The target is a DUF3958 family protein from Enterococcus, possibly a single domain of it. The binding site is almost entirely helical and mixes hydrophobic side chains with charged and polar ones. The binder is a 65-residue minibinder built from two helices.

Target sequence: MDKIEKILAKRRNINEELFDCEQDERRLNDFSDFLAYHVHGSVVFIEELKENYQEGELFSLLEETSHRTKMASYQMMDELEDAHRSIKVEKAALTEKENELALEQRRLIIAEKENTLSNKYEVKDA

Starting binder: MDEEDVKRLEAIRKIYEEEFAEFRERMKKRAERSAKEMRKSLKKIEAKFNFVLALLERLEEALKK

The predicted pose of the binder on its target:
């Protein structure tokens, strides 16, 4: 009983970690969507500003800002994919550990059930 | 310099700061519990995002002149 109770606690902790992983995957996707939509819109706005400042130092700054912002956005999206891959690896490991604990719990329940049946017949005999 | 353009850039930068602050805080807790690879990726993202914020701030200063 104490052994089965420890397994249940471990399984609950793993399921909480799996839920956290899923929430963090959502956060990564939401931020990736933010970059794709809002950073792109910012780049478009900066390109439009070039029409107001078609020559000189300010035009060069607008061009540099637009280009570097776009490149940084792509690089961040690549890193978000790497972070997401790391969470997927963690989820797979947690799922495997959960499965192992589920099997161990089943074995212990079966063993306790057999012991209870043995005690039941013993009590009836006495 | 067009005051409206400066206001739009300032608004964009504020939106970026708010979104990244929320993202960074939530993912920082994961980074503390996660593998070294996750922490490395999040540090790179932070550095790139701060670089973008600096670019926007420099542009804002230039437009104010």
């Amino acid at each position: 009983m104490d052994k089965i109770e420890k397994i249940l606690a471990k399984r609950r902790n793993i399921n909480e970690e799996l839920f956290d992983c899923e929430q963090d995957e959502r956060r990564l996707n939401d931020f990736s969507d933010f970059l794709a939509y809002h950073v792109h819109g910012s780049v478009v706005f900066i390109e439009e500003l070039k029409e107001n400042y078609q020559e000189g130092e300010l035009f060069s700054l607008l061009e540099e800002t637009s280009h570097r912002t776009k490149m940084a956005s792509y690089q961040m999206m690549d890193e978000l994919e790497d972070a997401h891959r790391s969470i997927k690896v963690e989820k797979a490991a947690l799922t495997e550990k959960e499965n192992e604990l589920a099997l161990e719990q089943r074995r212990l329940i079966i063993a306790e059930k057999e012991n209870t049946l043995s005690n039941k017949y013993e009590v009836k005999d006495a | 310099m067009d005051e409206e353009d400066v206001k739009r850039l300032e608004a964009i930068r504020k939106i970026y700061e708010e979104e990244f602050a929320e993202f960074r805080e939530r993912m920082k807790k994961r980074a503390e519990r996660s593998a070294k690879e996750m922490r490395k990726s999040l540090k790179k993202i932070e550095a790139k995002f701060n670089f973008v914020l600096a670019l926007l701030e420099r542009l804002e200063e230039a437009l104010k002149k």

Every structure and effect described here comes from computer prediction, and none has been measured. Mutations are always in the binder, and each mutant is compared with the baseline, the best design up to that point.

## Mutant 1

How does R26Q change affinity?

Prediction: Affinity holds about steady. Arg26, in the binder's first helix, lies against target Arg27, bringing like charges together. Glutamine keeps the contact without the charge, but relieving that repulsion seems to matter little. The baseline stays.

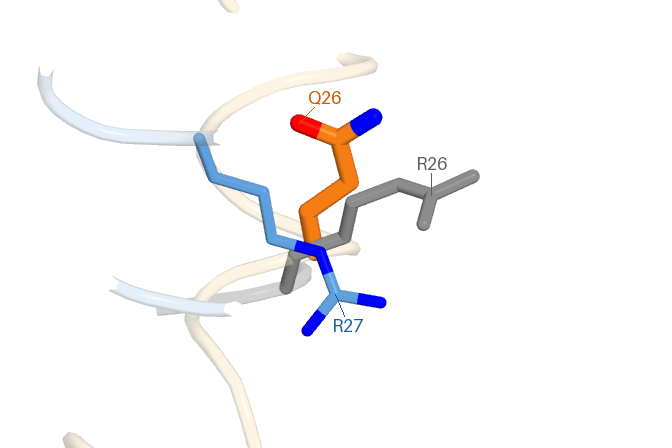
R26Q beside target Arg27, with the old side chain gray, the new one orange and target residues blue. Throughout, dashed lines are the polar contacts of just the one model drawn; the text follows the consensus of the predictions, so the two can differ.

## Mutant 2

Does L59Y make binding tighter, looser or the same?

Prediction: Much looser. Leu59, in the binder's second helix, nestles among target Ile46, Leu61 and Leu62. Tyrosine trades Leu61 for Leu49, and distant polar links to target Glu79 disappear. A bulky, hydroxyl-tipped ring probably fits this hydrophobic patch poorly, so leucine stays.

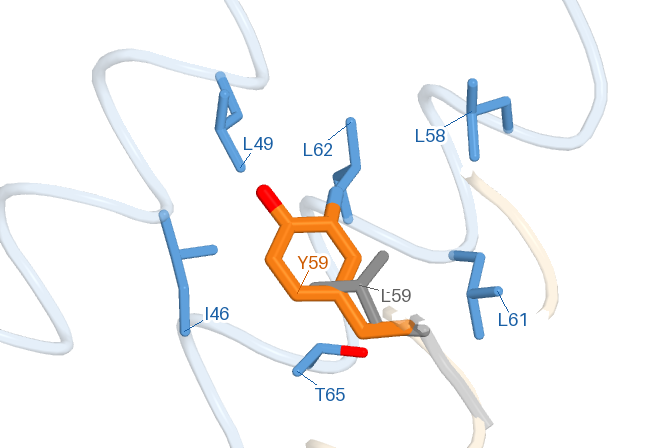
L59Y among target Ile46, Leu49, Leu61 and Leu62.

## Mutant 3

How do M27R and I45M together alter the interaction?

Prediction: It is greatly diminished, and the pair is dropped. Binder Met27 rests on target Asp24, Arg27 and Leu28, and binder Ile45 on target Met76, Glu79 and Leu80. The mutant has no reliable modelled placement. A new positive charge near target Arg27 could be responsible, as could the loss of isoleucine's branched shape.

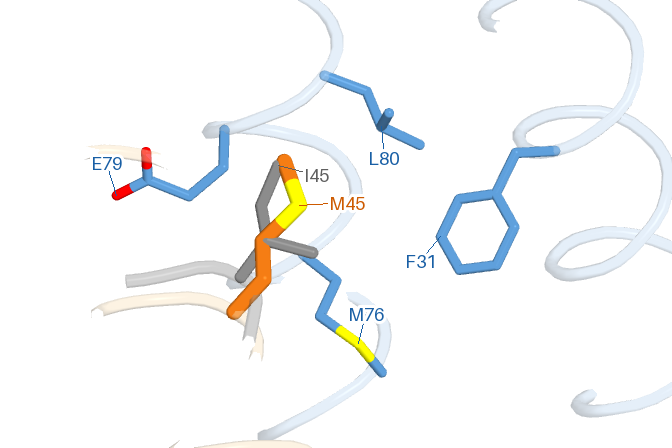
I45M with target Phe31, Met76, Glu79 and Leu80.

## Mutant 4

Is the I15K, S41T, R58K mutant a weaker or stronger partner?

Prediction: Much weaker, it appears. Binder Lys15 still touches target Phe34, as isoleucine did. Thr41 touches target Glu79 but loses serine's hydrogen bond to it and its contact with Ala83. Lys58 stays against target Leu61 without arginine's salt bridge to Glu64. The blame cannot be divided, and none is kept.

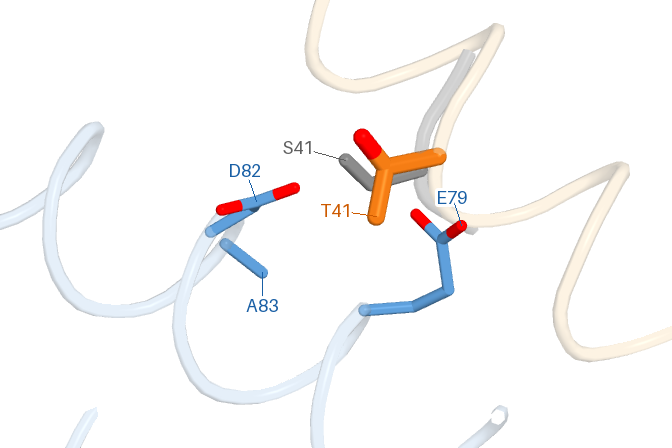
S41T near target Glu79, Asp82 and Ala83.

## Mutant 5

Is I15E affinity-enhancing, affinity-reducing or neutral?

Prediction: Roughly neutral. Glutamate leans on target Phe34 just as binder Ile15 did, presumably through the carbon stem of its side chain. This contact seems not to need a fully hydrophobic residue. The baseline is unchanged.

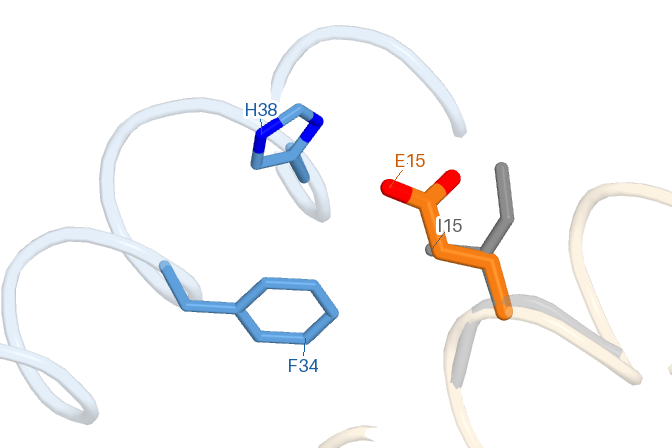
I15E beside target Phe34 and His38.

## Mutant 6

What happens to affinity with M38Q and L55E?

Prediction: Affinity falls. Binder Met38 covers target Ala83 and Ile87, whereas glutamine hydrogen-bonds to Ser86 instead. At binder position 55, leucine's packing against target Arg68 becomes a salt bridge. Polar bonds must compete with water and may not repay the lost packing. Neither mutation is kept.

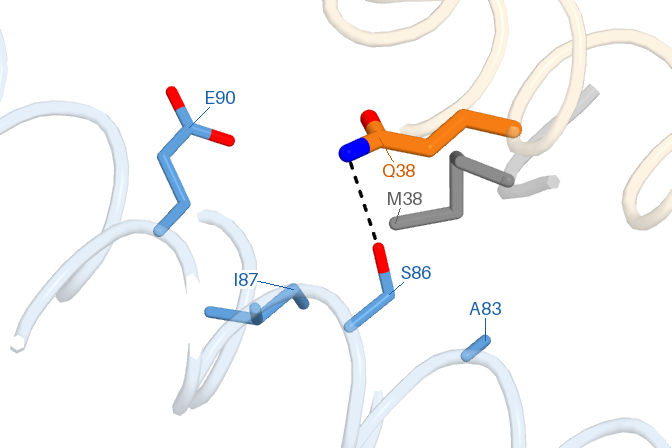
M38Q near target Ala83, Ser86 and Ile87.

## Mutant 7

Tighter, looser or the same with D5F, R30I and I45Y?

Prediction: Much looser, with no trustworthy bound arrangement, so the baseline stands. Binder Asp5 touches target Leu49, and binder Arg30 forms salt bridges with target Asp24 and Glu90 that isoleucine cannot make. Tyrosine at 45 may also crowd target Met76 and Leu80. Any of these changes could contribute.

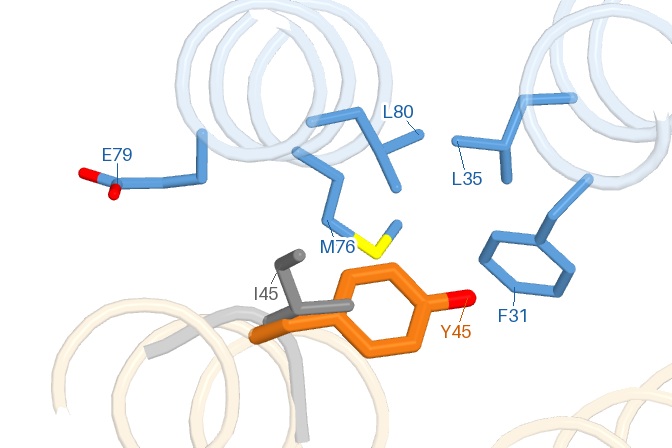
I45Y laid onto the baseline's pose, with target Phe31, Leu35, Met76, Glu79 and Leu80.

## Mutant 8

How does R58L alter the interaction?

Prediction: It leaves the interaction about the same. Binder Arg58 lies on target Leu61 and pairs with Glu64, while leucine only grazes Leu61. The salt bridge therefore looks dispensable, though arginine remains in the baseline.

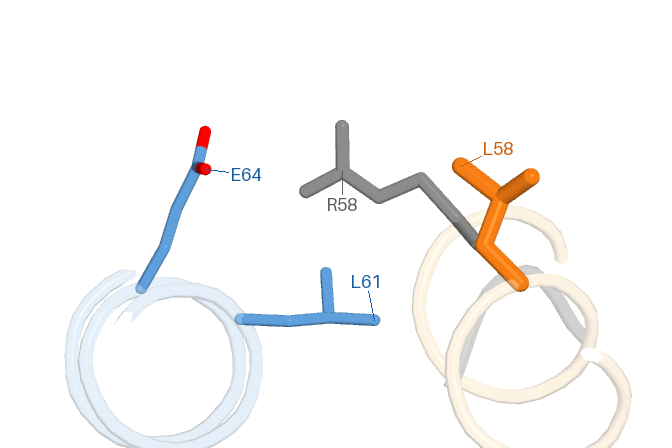
R58L with target Leu61 and Glu64.

## Mutant 9

Do I45A and V52E make a weaker or stronger partner?

Prediction: Much weaker, it appears, and the complex cannot be modelled with confidence. Alanine removes most of the bulk that binder Ile45 sets against target Met76 and Leu80. Glutamate brings a charge to where binder Val52 meets target Thr69. Either could disrupt the middle of the interface, and both are discarded.

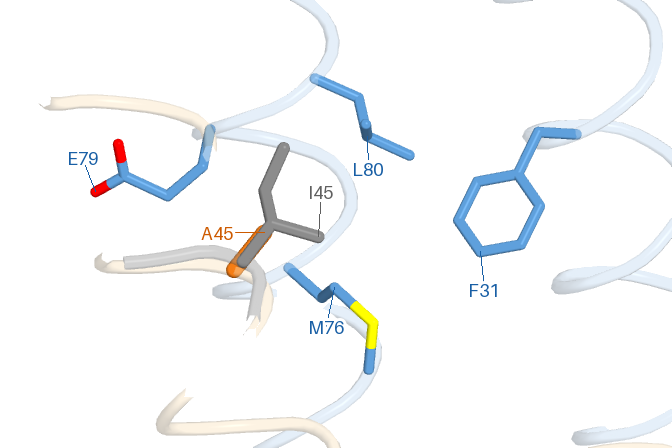
I45A with target Phe31, Met76, Glu79 and Leu80.

## Mutant 10

Does D5A enhance affinity, reduce it or leave it alone?

Prediction: It enhances affinity. Both aspartate and alanine at binder position 5 touch target Leu49, and binder Tyr16 now also rests on target His38. Alanine probably suits a hydrophobic neighbor better than a charged group does, and it favors helix formation. D5A joins the baseline.

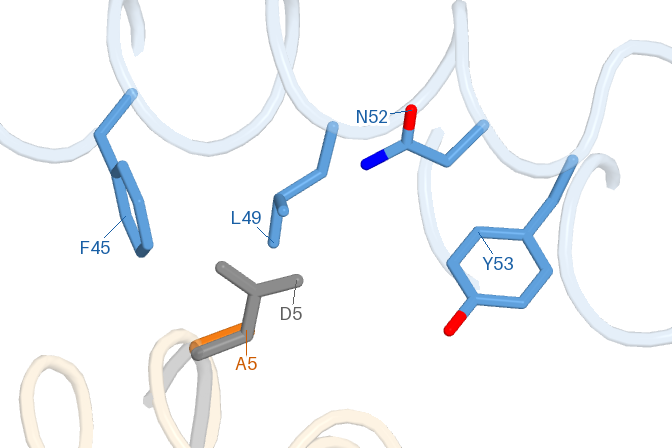
D5A near target Phe45, Leu49, Asn52 and Tyr53.

## Mutant 11

How does affinity respond to L59K?

Prediction: Affinity falls sharply, and no dependable placement emerges. In the baseline, binder Leu59 is surrounded by target Ile46, Leu61, Leu62 and Thr65. Burying a charge there would likely be costly, which fits a preference for a compact hydrophobic residue. Leucine stays.

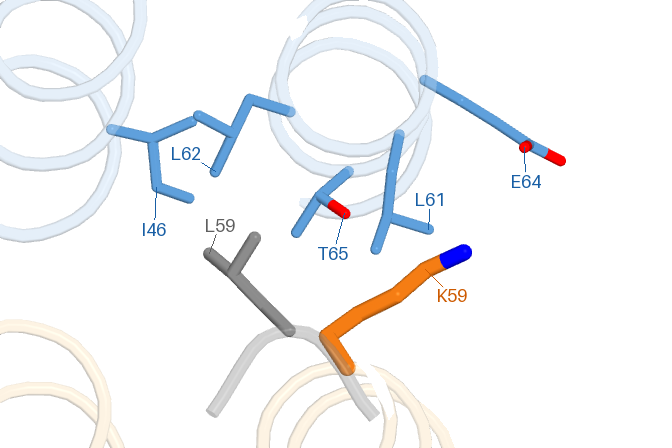
L59K among target Ile46, Leu61, Leu62, Glu64 and Thr65.

## Mutant 12

Is binding tighter, looser or the same with K44N and E60L?

Prediction: Tighter. Binder Asn44 replaces lysine's salt bridge to target Glu79 with a hydrogen bond and still lies against it. Binder position 60 makes no lasting target contact as either glutamate or leucine. The contacts do not clearly explain the gain, and both mutations enter the baseline together.

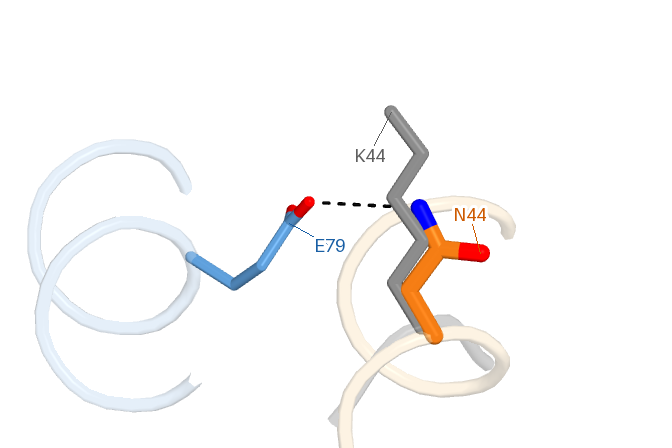
K44N beside target Glu79.

## Mutant 13

What does L9Y do to the interaction?

Prediction: It is greatly diminished. Tyrosine touches target Phe45 as binder Leu9 did, but neighboring contacts rearrange. Binder Ile12 leaves target Ser42 and binder Tyr16 leaves target Val39, while binder Arg8 gains a salt bridge to target Glu48. The larger ring may nudge the first helix out of position. Leucine is retained.

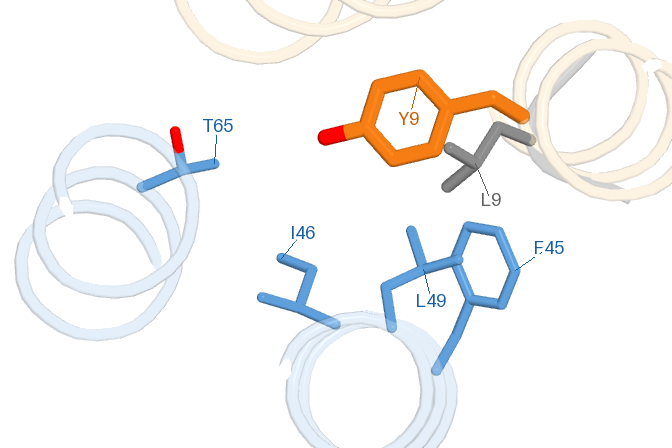
L9Y with target Phe45, Ile46, Leu49 and Thr65.

## Mutant 14

Is the D2R mutant a weaker or stronger partner?

Prediction: Apparently neither. Asp2, at the tip of the binder's first helix, only brushes target Tyr53, and arginine brushes Tyr53 and Leu58. Such light contact may explain why reversing the charge matters so little. The baseline stays.

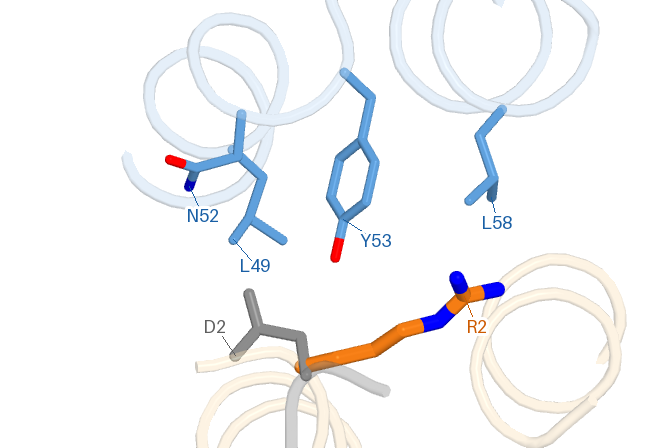
D2R near target Leu49, Asn52, Tyr53 and Leu58.

## Mutant 15

Is the F49Y, L59R pair affinity-enhancing, affinity-reducing or neutral?

Prediction: Strongly affinity-reducing, with no credible bound model. Binder Phe49 sits among target Phe31, Phe34, Leu35 and Met76, where an added hydroxyl may lack a partner. Arginine at 59 puts a charge by target Ile46, Leu61 and Leu62. Given L59K, it could explain the loss alone, leaving the effect of F49Y unknown. Neither is kept.

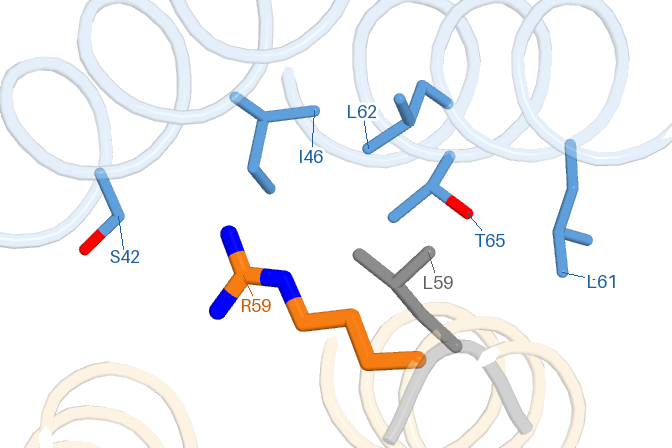
L59R laid onto the baseline's pose, with target Ile46, Leu61, Leu62 and Thr65.

## Mutant 16

How does R58H change affinity?

Prediction: Affinity holds about steady. Histidine keeps binder Arg58's contact with target Leu61 but gives up the salt bridge to Glu64. As with R58L, that pairing seems to add little. Arginine remains.

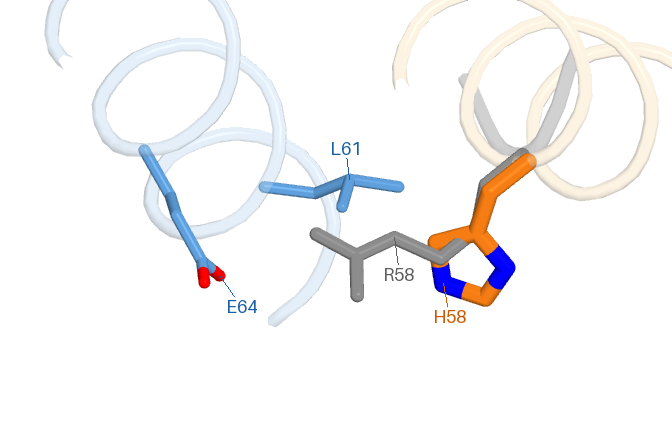
R58H with target Leu61 and Glu64.

## Mutant 17

Tighter, looser or the same with V6I, I15E and M38F?

Prediction: Tighter. Binder position 6 makes no steady target contact before or after. Binder Glu15 keeps target Phe34 and adds packing and a hydrogen bond with His38. Binder Phe38 covers target Ala83 and Ile87 as methionine did, but with a broad, rigid ring. Elsewhere, binder Arg26 and Arg33 gain salt bridges to target Asp24 and Glu90, respectively.

I15E alone was neutral on an earlier baseline, so M38F is a plausible but unproven source of the gain. All three are carried forward.

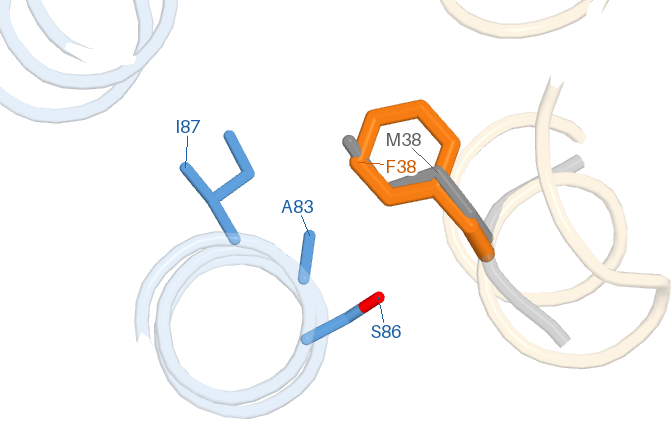
M38F near target Ala83, Ser86 and Ile87.

## Mutant 18

How do L9S and R26Q alter the interaction?

Prediction: It is greatly diminished. Binder Leu9 now lies against target Phe45 and Ile46, whereas serine scarcely reaches Phe45. Binder Gln26 still touches target Arg27 but lacks arginine's salt bridge to Asp24. Lost packing at position 9 seems the likelier cause, although R26Q was neutral only on a baseline without that bridge. Both are dropped.

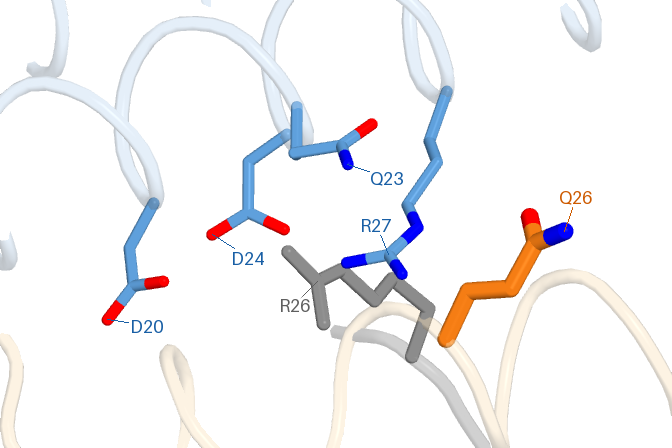
R26Q near target Asp20, Gln23, Asp24 and Arg27.

## Mutant 19

Do S41A, R58L and L59F make a weaker or stronger partner?

Prediction: Much weaker, it appears. Binder Ala41 touches target Ala83 but cannot make serine's hydrogen bond to Glu79. Leu58 again loses the salt bridge to target Glu64, a change tolerated earlier. Phe59 keeps target Leu61 and Leu62 but swaps Ile46 for Leu49. An oversized ring would fit the L59Y result, though S41A may share the blame. None is kept.

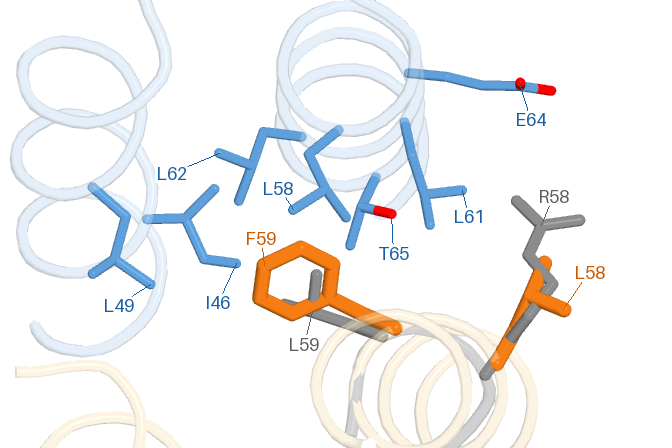
L59F and R58L with target Ile46, Leu49, Leu61, Leu62 and Glu64.

## The final design

The best design is mutant 17, which carries D5A, V6I, I15E, M38F, K44N and E60L. It is predicted to bind far better than the starting binder, and its interface is modelled with confidence.

Final binder: MDEEAIKRLEAIRKEYEEEFAEFRERMKKRAERSAKEFRKSLKNIEAKFNFVLALLERLLEALKK

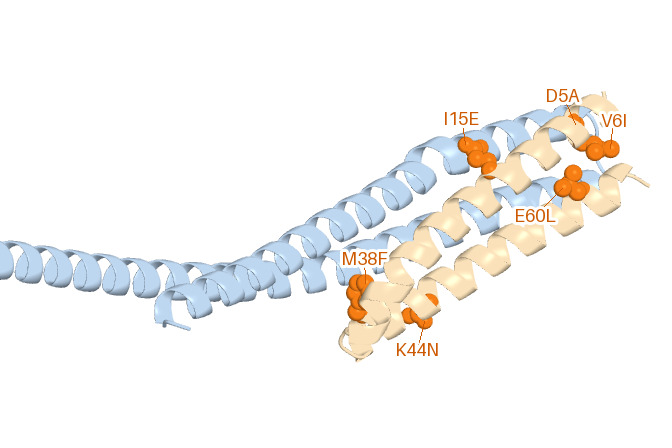
The final complex, with the target pale blue, the binder pale orange and side chains that differ from the start as orange spheres.

## What does this target want from a binder?

The predictions favor hydrophobic side chains of the right size. The clearest cases are binder Leu9 against target Phe45 and Ile46, and binder Leu59 against target Ile46, Leu61 and Leu62. Every mutant altering either fared far worse, so avoid rings at both, charges at 59 and probably a small polar residue at 9.

In the middle, binder Phe23, Ile45 and Phe49 cover the target patch of Phe31, Met76 and Leu80, flanked by binder Met27 and Val52. These look worth preserving, though Phe23 was never changed and the others only in combinations. The predictions also favor alanine over aspartate at binder position 5 and, less certainly, a hydrophobic residue at 38 over target Ala83 and Ile87.

Binder Tyr16, Arg30, Ser41 and Asn44 supply polar links to target Ser42, Asp24, Glu90 and Glu79, but their separate worth is untested. Binder positions 2, 15 and 58 tolerate some changes of charge. Overall, the predictions favor keeping close hydrophobic packing over trading it for new hydrogen bonds or salt bridges.